Biochemist: The target is a DUF1768-domain-containing protein from Agaricomycetes incertae sedis.

Target sequence: MHSKRWHKGYAMPPSTTQARRDEPLYFYGDSRHPHYEFSNFSPHDVEYHGQIYPTAAHLFEAYKFFTTAPEISERIRQLPKPRDALAEALKSELKDLVRADWHDVRVRVMERVLEMKFTQHQELRQILLSTGGRELVNDSTDDVFWGAGQDGKGHNELGKVLMRLRAKLQYGD

Starting nanobody, numbered sequentially: QVQLQESGGGLVQAGGSLRLSCAVSGISASTLLVYWYRQAPGKQRELVAIIGSSGSLKYADSAKGRFTISRDNTKNTVYLQMDNLKPEDTAVYYCNAARDVDIYWGQGTQVTVSS

Folding the sequences together gives this model.
Amino acid sequence: MHSKRWHKGYAMPPSTTQARRDEPLYFYGDSRHPHYEFSNFSPHDVEYHGQIYPTAAHLFEAYKFFTTAPEISERIRQLPKPRDALAEALKSELKDLVRADWHDVRVRVMERVLEMKFTQHQELRQILLSTGGRELVNDSTDDVFWGAGQDGKGHNELGKVLMRLRAKLQYGD
Amino acid sequence: QVQLQESGGGLVQAGGSLRLSCAVSGISASTLLVYWYRQAPGKQRELVAIIGSSGSLKYADSAKGRFTISRDNTKNTVYLQMDNLKPEDTAVYYCNAARDVDIYWGQGTQVTVSS
């Protein structure tokens, strides 16, 4: 990844160290990408109601079906890879089983899932807090809602969730 | 503590009617997205009907024209009226609900339709 968005104009006190502290942190759901651990796909399991979900992505996708088809949620939990969980949840025959309010709640569900991920893994909590006040950007070219999109003008809702979680954890005991 | 308690199941002859109740305690039913689904032994789970917090309704094809979902806010209860019952409607019926990120599950009520 070679993004030019790291280069900012210098303010009144010039400092290369301070400029780097202000640079956005880019992450993506590929294990070769820097900061992969911020993505939903990193292999950090999440426990929810006594069940282990292999990744945040598994739990996020399972949330679509908990009320309508719990057996589909269980099937998603059992899949080995997070991209398999995504593909399963997107199958056309399951579309009518996605909870009817999904588009209204999906950001808050992501917040709940990522709070579990980053609080159940103390290393991840510390890594998230170490980003200070930096903007966190999901560098997905194809996803304008959860990511930055092709032109960098996407909503970046995944990054926003992580930044809100970072703030919450800084003030929580 | 939020609880969903189904009732109204039982044995009924084909062509008959039953009304299932999903009594809600600990939270207002008007704030819930409520689903009825059913599962017969050895079969996959099947959605039956949905009532949203706004009052929006959705029915599975197998339920359209025979089943009616409704909510009575004074009784804090969601109902599934099932008319013209057939042996293939035999199943355990469950009410499940969501309020935002919180999920609530019922324990089920048995419906058996004899020929």
């Amino acid at each position: 990844m070679h993004s030019k968005r790291w280069h900012k104009g210098y303010a009144m006190p010039p400092s290369t160290t301070q400029a780097r502290r202000d640079e956005p942190l880019y992450f993506y759901g590929d294990s070769r990408h820097p900061h992969y651990e911020f993505s939903n796909f990193s292999p950090h399991d999440v426990e929810y109601h006594g069940q282990i979900y292999p990744t945040a992505a598994h739990l996020f996708e399972a949330y679509k079906f908990f009320t309508t088809a719990p057996e589909i949620s269980e099937r998603i939990r059992q899949l080995p890879k997070p991209r398999d969980a995504l593909a399963e949840a997107l199958k056309s025959e399951l579309k009518d089983l996605v909870r009817a309010d999904w588009h209204d709640v999906r950001v808050r569900v992501m917040e709940r899932v990522l709070e579990m991920k980053f609080t159940q893994h103390q290393e991840l909590r510390q890594i998230l807090l170490s980003t200070g006040g930096r903007e966190l950007v999901n560098d997905s070219t194809d996803d304008v809602f959860w990511g930055a999109g092709q032109d960098g003008k996407g909503h970046n809702e995944l990054g926003k969730v992580l930044m809100r979680l970072r703030a919450k954890l800084q003030y929580g005991d | 503590q939020v609880q969903l308690q189904e009732s109204g199941g039982g044995l009924v002859q084909a062509g008959g009617s039953l009304r299932l109740s999903c009594a809600v305690s600990g939270i207002s039913a008007s704030t819930l997205l409520v689903y009825w689904y059913r599962q017969a032994p050895g079969k996959q789970r099947e959605l039956v009907a949905i009532i949203g917090s706004s009052g929006s309704l959705k029915y599975a094809d197998s339920a359209k024209g025979r089943f009616t979902i409704s909510r009575d806010n004074t009784k804090n209860t969601v109902y599934l009226q099932m008319d013209n019952l057939k042996p293939e409607d035999t199943a355990v019926y469950y009410c499940n609900a969501a309020r935002d990120v919180d999920i609530y599950w019922g324990q089920g009520t048995q419906v058996t339709v004899s020929s």

Structural biologist: All structures and binding effects here are computed predictions, not experimental measurements.

Biochemist: In which direction does the first step, nanobody Ile50 to Leu with Gly52 to Leu, push binding?

Structural biologist: Upward, in the prediction. Neither CDR2 position had a steady contact. Now Leu50 rests against target Ala100 and Leu52 grazes it, plausibly adding hydrophobic contact, although binder Tyr37 leaves target Pro70. Both mutations enter the parent sequence and share the credit.

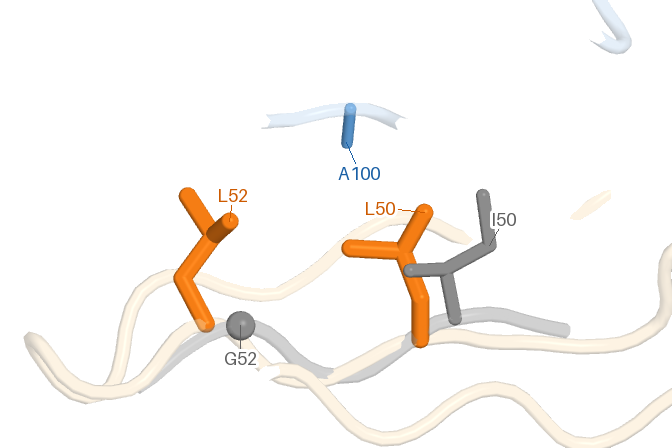
Ile50 to Leu and Gly52 to Leu beside target Ala100, with old side chains gray, new ones orange and target residues blue. Throughout, dashed lines are the polar contacts of just the one model drawn; a bond that most other predictions lack is treated as absent in the text.

Biochemist: Should I expect Val101 to Ser to boost binding?

Structural biologist: Yes, a boost is predicted. This CDR3 residue keeps its backbone hydrogen bond to target Tyr63 and its contacts with Val109 and Arg112, while trading packing against Arg108 for Tyr63. Elsewhere, binder Leu47 meets target Thr68 and Leu97, and binder Leu52 settles onto target Ala100. Serine may let the nanobody seat better, and it joins the parent sequence.

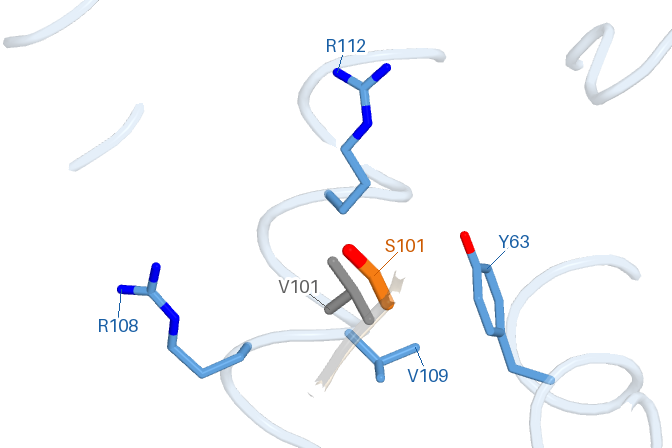
Val101 to Ser, with target Tyr63, Arg108, Val109 and Arg112.

Biochemist: How does Tyr35 to Leu with Ala97 to Ser stack up against the parent sequence?

Structural biologist: Behind it on predicted binding. In CDR1, Tyr35 lies against target Thr67 and Thr68 and hydrogen-bonds to the Ala100 backbone; leucine keeps only Thr67. Binder position 97 skims that threonine either way, and Leu47 loses both its contacts.

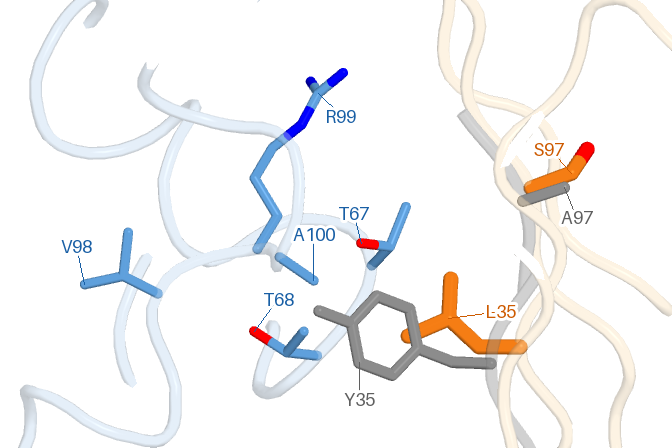
Tyr35 to Leu and Ala97 to Ser, with target Thr67, Thr68 and Ala100.

Biochemist: Is the Tyr35 to Arg variant a tighter or looser binder than the parent sequence?

Structural biologist: Much looser, as modelled, with no reliable placement on the target. A flexible, charged side chain probably cannot replace the ring lying across the target's two threonines.

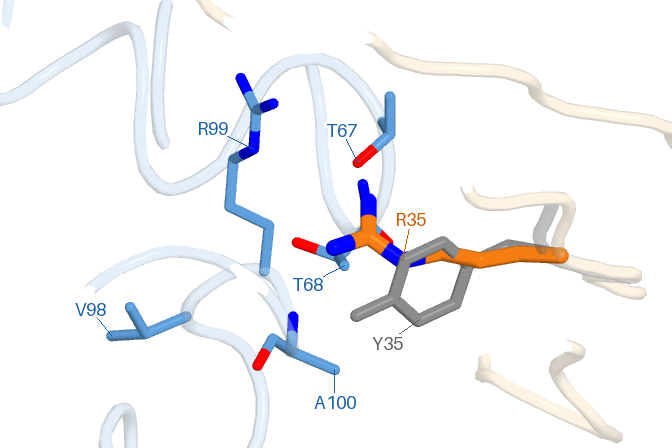
Tyr35 to Arg, overlaid on the parent pose, with target Thr67, Thr68 and Ala100.

Biochemist: Is Ala97 to Asn with Ala98 to Tyr bad news for binding?

Structural biologist: Yes, the prediction is very bad news. Both CDR3 alanines only brush target Thr67, with Ala98 also near target Arg99. The larger pair may not fit, but no dependable complex emerges to show it.

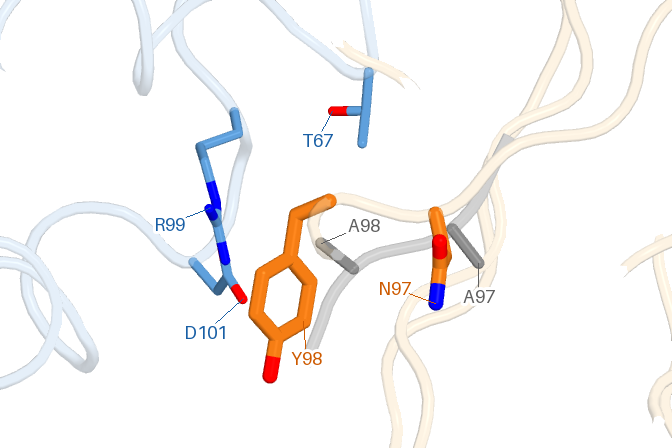
Ala97 to Asn and Ala98 to Tyr, overlaid on the parent pose, with target Thr67, Arg99 and Asp101.

Biochemist: Describe the change in affinity from Asn96 to Tyr with Asp100 to Ser.

Structural biologist: Predicted affinity falls sharply. In the parent CDR3, Asn96 hydrogen-bonds to the backbone of target Thr67, while Asp100 bonds through its own backbone to target Arg99 and lies against Arg108. The variant cannot be placed confidently, and neither mutation can be singled out.

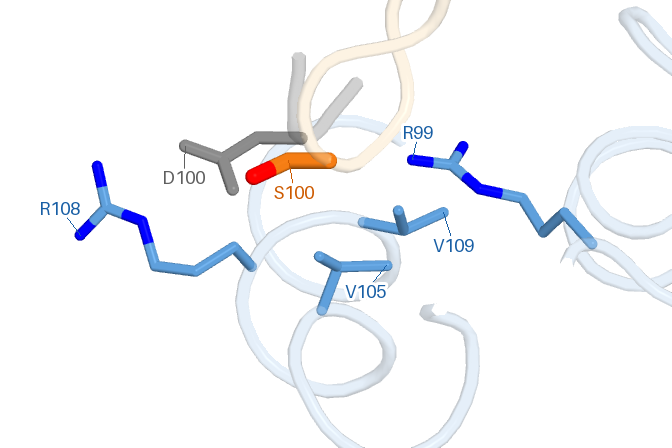
Asp100 to Ser, overlaid on the parent pose, with target Arg99 and Arg108.

Biochemist: Which way does Ser101 to Asn push binding?

Structural biologist: Steeply downward, by prediction. Asparagine keeps serine's backbone hydrogen bond and its packing against target Tyr63, Val109 and Arg112, so the contacts do not explain the drop.

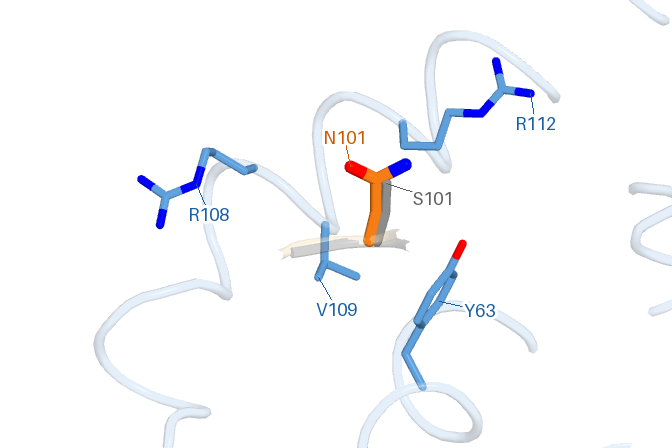
Ser101 to Asn, with target Tyr63, Val109 and Arg112.

Biochemist: Should Leu52 to Arg with Ser101 to Leu boost binding?

Structural biologist: No, expect a large decline. Arg52 only grazes target Ala100, where leucine was well seated. Leu101 touches target Arg108, Val109 and Arg112 but loses both the hydrogen bond and the packing with Tyr63. Binder Ile103 also leaves that tyrosine, suggesting that the extra bulk displaces CDR3.

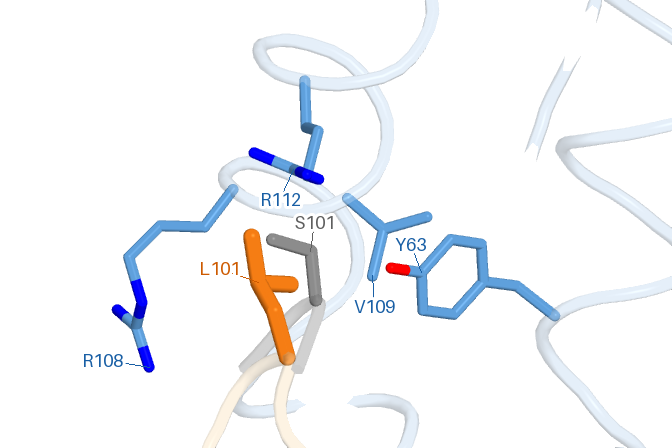
Ser101 to Leu, with target Tyr63, Arg108, Val109 and Arg112.

Biochemist: How does Tyr35 to Met with Ala97 to Val compare with the parent sequence?

Structural biologist: Far behind it in computed binding, with no trustworthy pose. Methionine lacks the ring and hydroxyl that tyrosine offers target Thr67, Thr68 and Ala100, though valine's bulk near Thr67 may also matter.

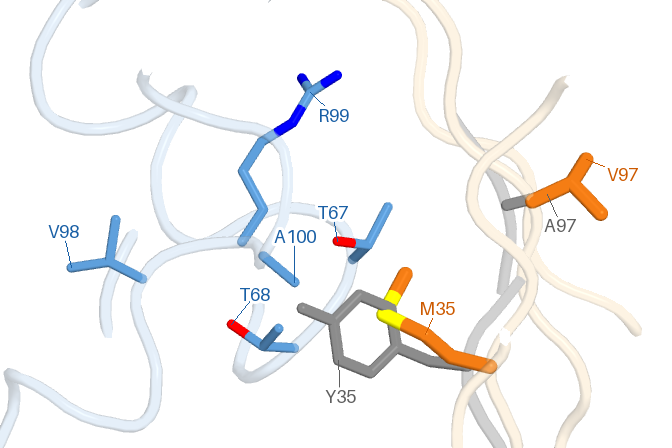
Tyr35 to Met and Ala97 to Val, overlaid on the parent pose, with target Thr67, Thr68 and Ala100.

Biochemist: Does Leu33 to His with Tyr35 to Asn give a tighter or looser binder?

Structural biologist: A far looser one is predicted. In CDR1, His33 replaces packing against target Asp101 with a hydrogen bond. Asn35 bonds to the backbone of target Thr67 but gives up Thr68 and Ala100. Binder Asn96 shifts its bond from target Thr67 to Phe66, and binder Leu50 leaves target Ala100. The new polar contacts apparently cannot repay the losses.

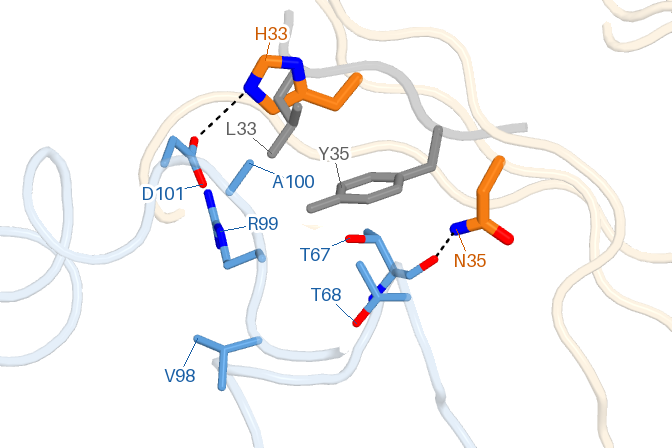
Leu33 to His and Tyr35 to Asn, with target Thr67, Thr68, Ala100 and Asp101.

Biochemist: Is Leu52 to Tyr bad news for binding?

Structural biologist: Yes, very bad, as modelled. Tyrosine still contacts target Ala100, but binder Tyr35 switches its hydrogen bond from that residue's backbone to target Phe66, and binder Leu33 loses target Asp101. The larger ring may shift the neighbouring CDR1.

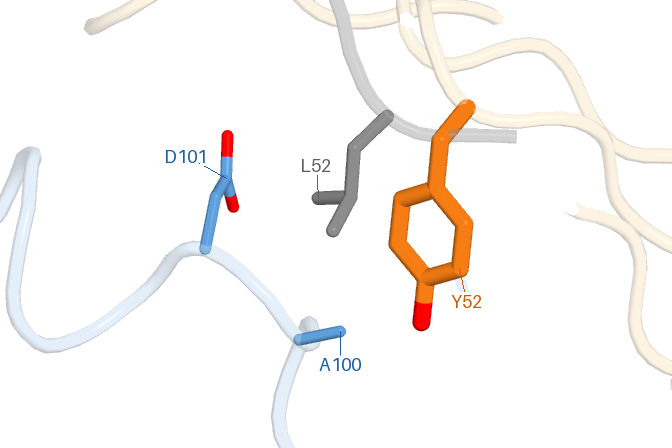
Leu52 to Tyr, with target Ala100 and Asp101.

Biochemist: Describe what Tyr35 to Gln does to affinity.

Structural biologist: Predicted affinity falls. Glutamine hardly reaches target Thr67 and Thr68 and loses the bond to Ala100, while binder Leu47 disengages. Hydrogen-bonding ability seems insufficient without tyrosine's shape and reach.

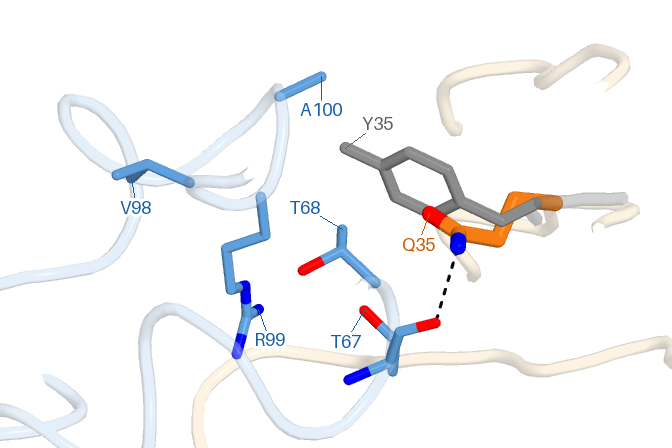
Tyr35 to Gln, with target Thr67, Thr68 and Ala100.

Biochemist: In which direction does Ala98 to Asn move binding?

Structural biologist: Downward, in the model. Asparagine turns alanine's glancing contacts into a hydrogen bond to target Thr67 and packing against Arg99. However, binder Asn96 loses its bond to the Thr67 backbone and Leu47 loses its packing, which may outweigh the gains.

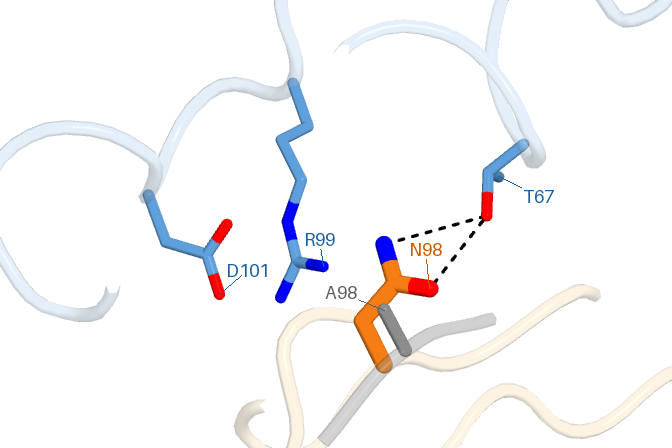
Ala98 to Asn, with target Thr67, Arg99 and Asp101.

Biochemist: Should I expect a boost from Leu33 to Phe with Leu50 to Ile?

Structural biologist: No, expect a steep decline. The two leucines cover target Asp101 and Ala100, respectively. Both replacements remain hydrophobic, so shape probably matters, but the pose is too uncertain to say how.

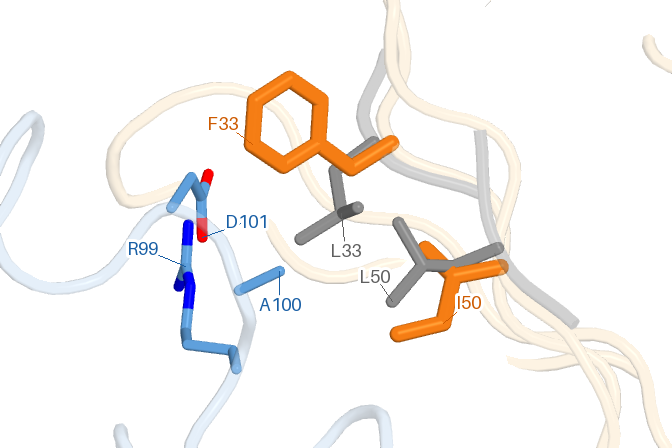
Leu33 to Phe and Leu50 to Ile, with target Arg99, Ala100 and Asp101.

Biochemist: How does Ser101 to Gly stack up against the parent sequence?

Structural biologist: Far behind it on predicted binding, without a credible docked arrangement. Glycine removes the side chain beside target Tyr63, Val109 and Arg112 and may make the loop too flexible.

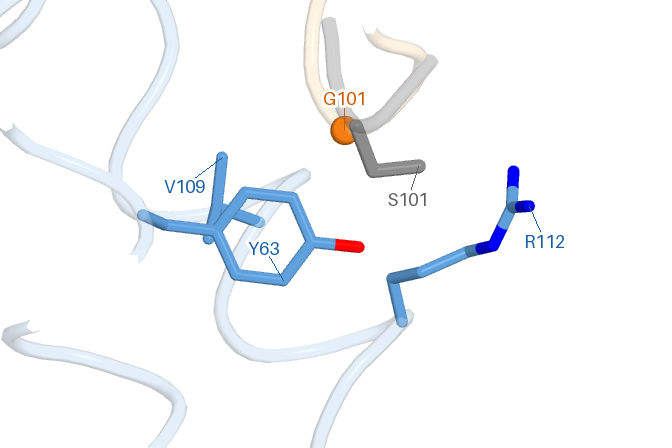
Ser101 to Gly, with target Tyr63, Val109 and Arg112.

Biochemist: Is binding tighter or looser with Asn96 to Tyr and Ile103 to Phe?

Structural biologist: Much looser, by prediction. Phe103 keeps isoleucine's contacts with target Tyr63, Phe66 and Thr67, but Tyr96 merely brushes Thr67 and loses the hydrogen bond. Binder Trp105 also loses its bond to the backbone of target Phe66. Two new rings may crowd this patch.

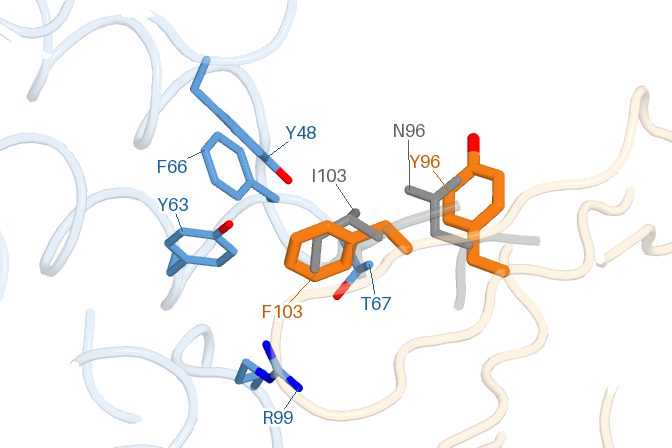
Asn96 to Tyr and Ile103 to Phe, with target Tyr63, Phe66 and Thr67.

Biochemist: Is Leu50 to Ile with Asp100 to Gly bad news for binding?

Structural biologist: Yes, a large loss is predicted for this step. Ile50 has no steady hold on target Ala100. Gly100 keeps the backbone bond to target Arg99 but loses Arg108, and binder Leu47 disengages. Either mutation could contribute.

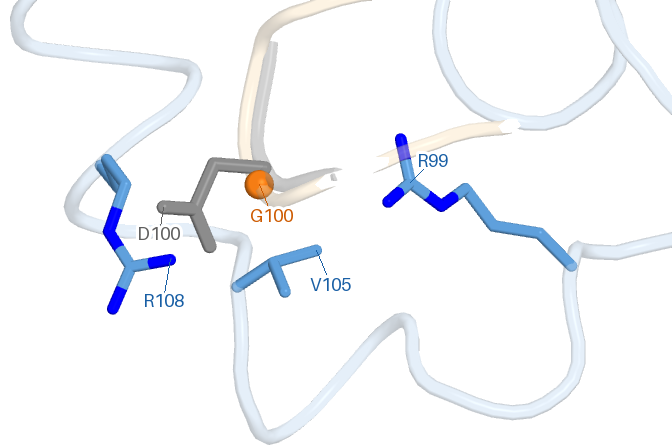
Asp100 to Gly, with target Arg99, Val105 and Arg108.

Biochemist: Which design is best overall?

Structural biologist: The one carrying Ile50 to Leu, Gly52 to Leu and Val101 to Ser. It is predicted to bind far better than the start, with moderate confidence in its interface.

Final sequence: QVQLQESGGGLVQAGGSLRLSCAVSGISASTLLVYWYRQAPGKQRELVALILSSGSLKYADSAKGRFTISRDNTKNTVYLQMDNLKPEDTAVYYCNAARDSDIYWGQGTQVTVSS

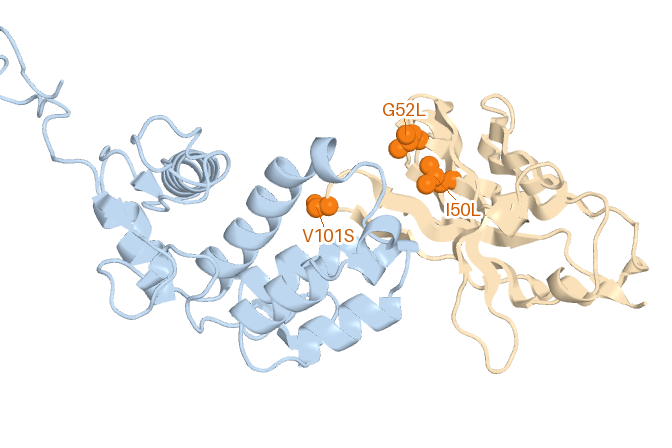
The final complex, with the target pale blue, the binder pale orange and the changed side chains as orange spheres.

Biochemist: What does this target want from a binder?

Structural biologist: The predictions favor tyrosine at binder position 35, spanning target Thr67 and Thr68 and bonding to the Ala100 backbone, with leucines at 33, 50 and 52 covering target Asp101 and Ala100. In CDR3, they favor Asn96 for its bond to target Thr67, Asp100 beside the positively charged target Arg108, and small Ser101 and aliphatic Ile103 against target Tyr63. The framework contributes too: Arg45 forms a salt bridge with target Glu71, Leu47 meets target Thr68 and Leu97, and Trp105 holds target Phe66.

They argue against replacing binder Tyr35, putting tyrosine at 52, enlarging Ala98, or making Ser101 larger or smaller. The evidence at 33, 50, 96, 97, 100 and 103 comes only from paired mutations, so it is less certain. They also disfavor new hydrogen bonds gained at the expense of existing packing and bonds to the target's backbone.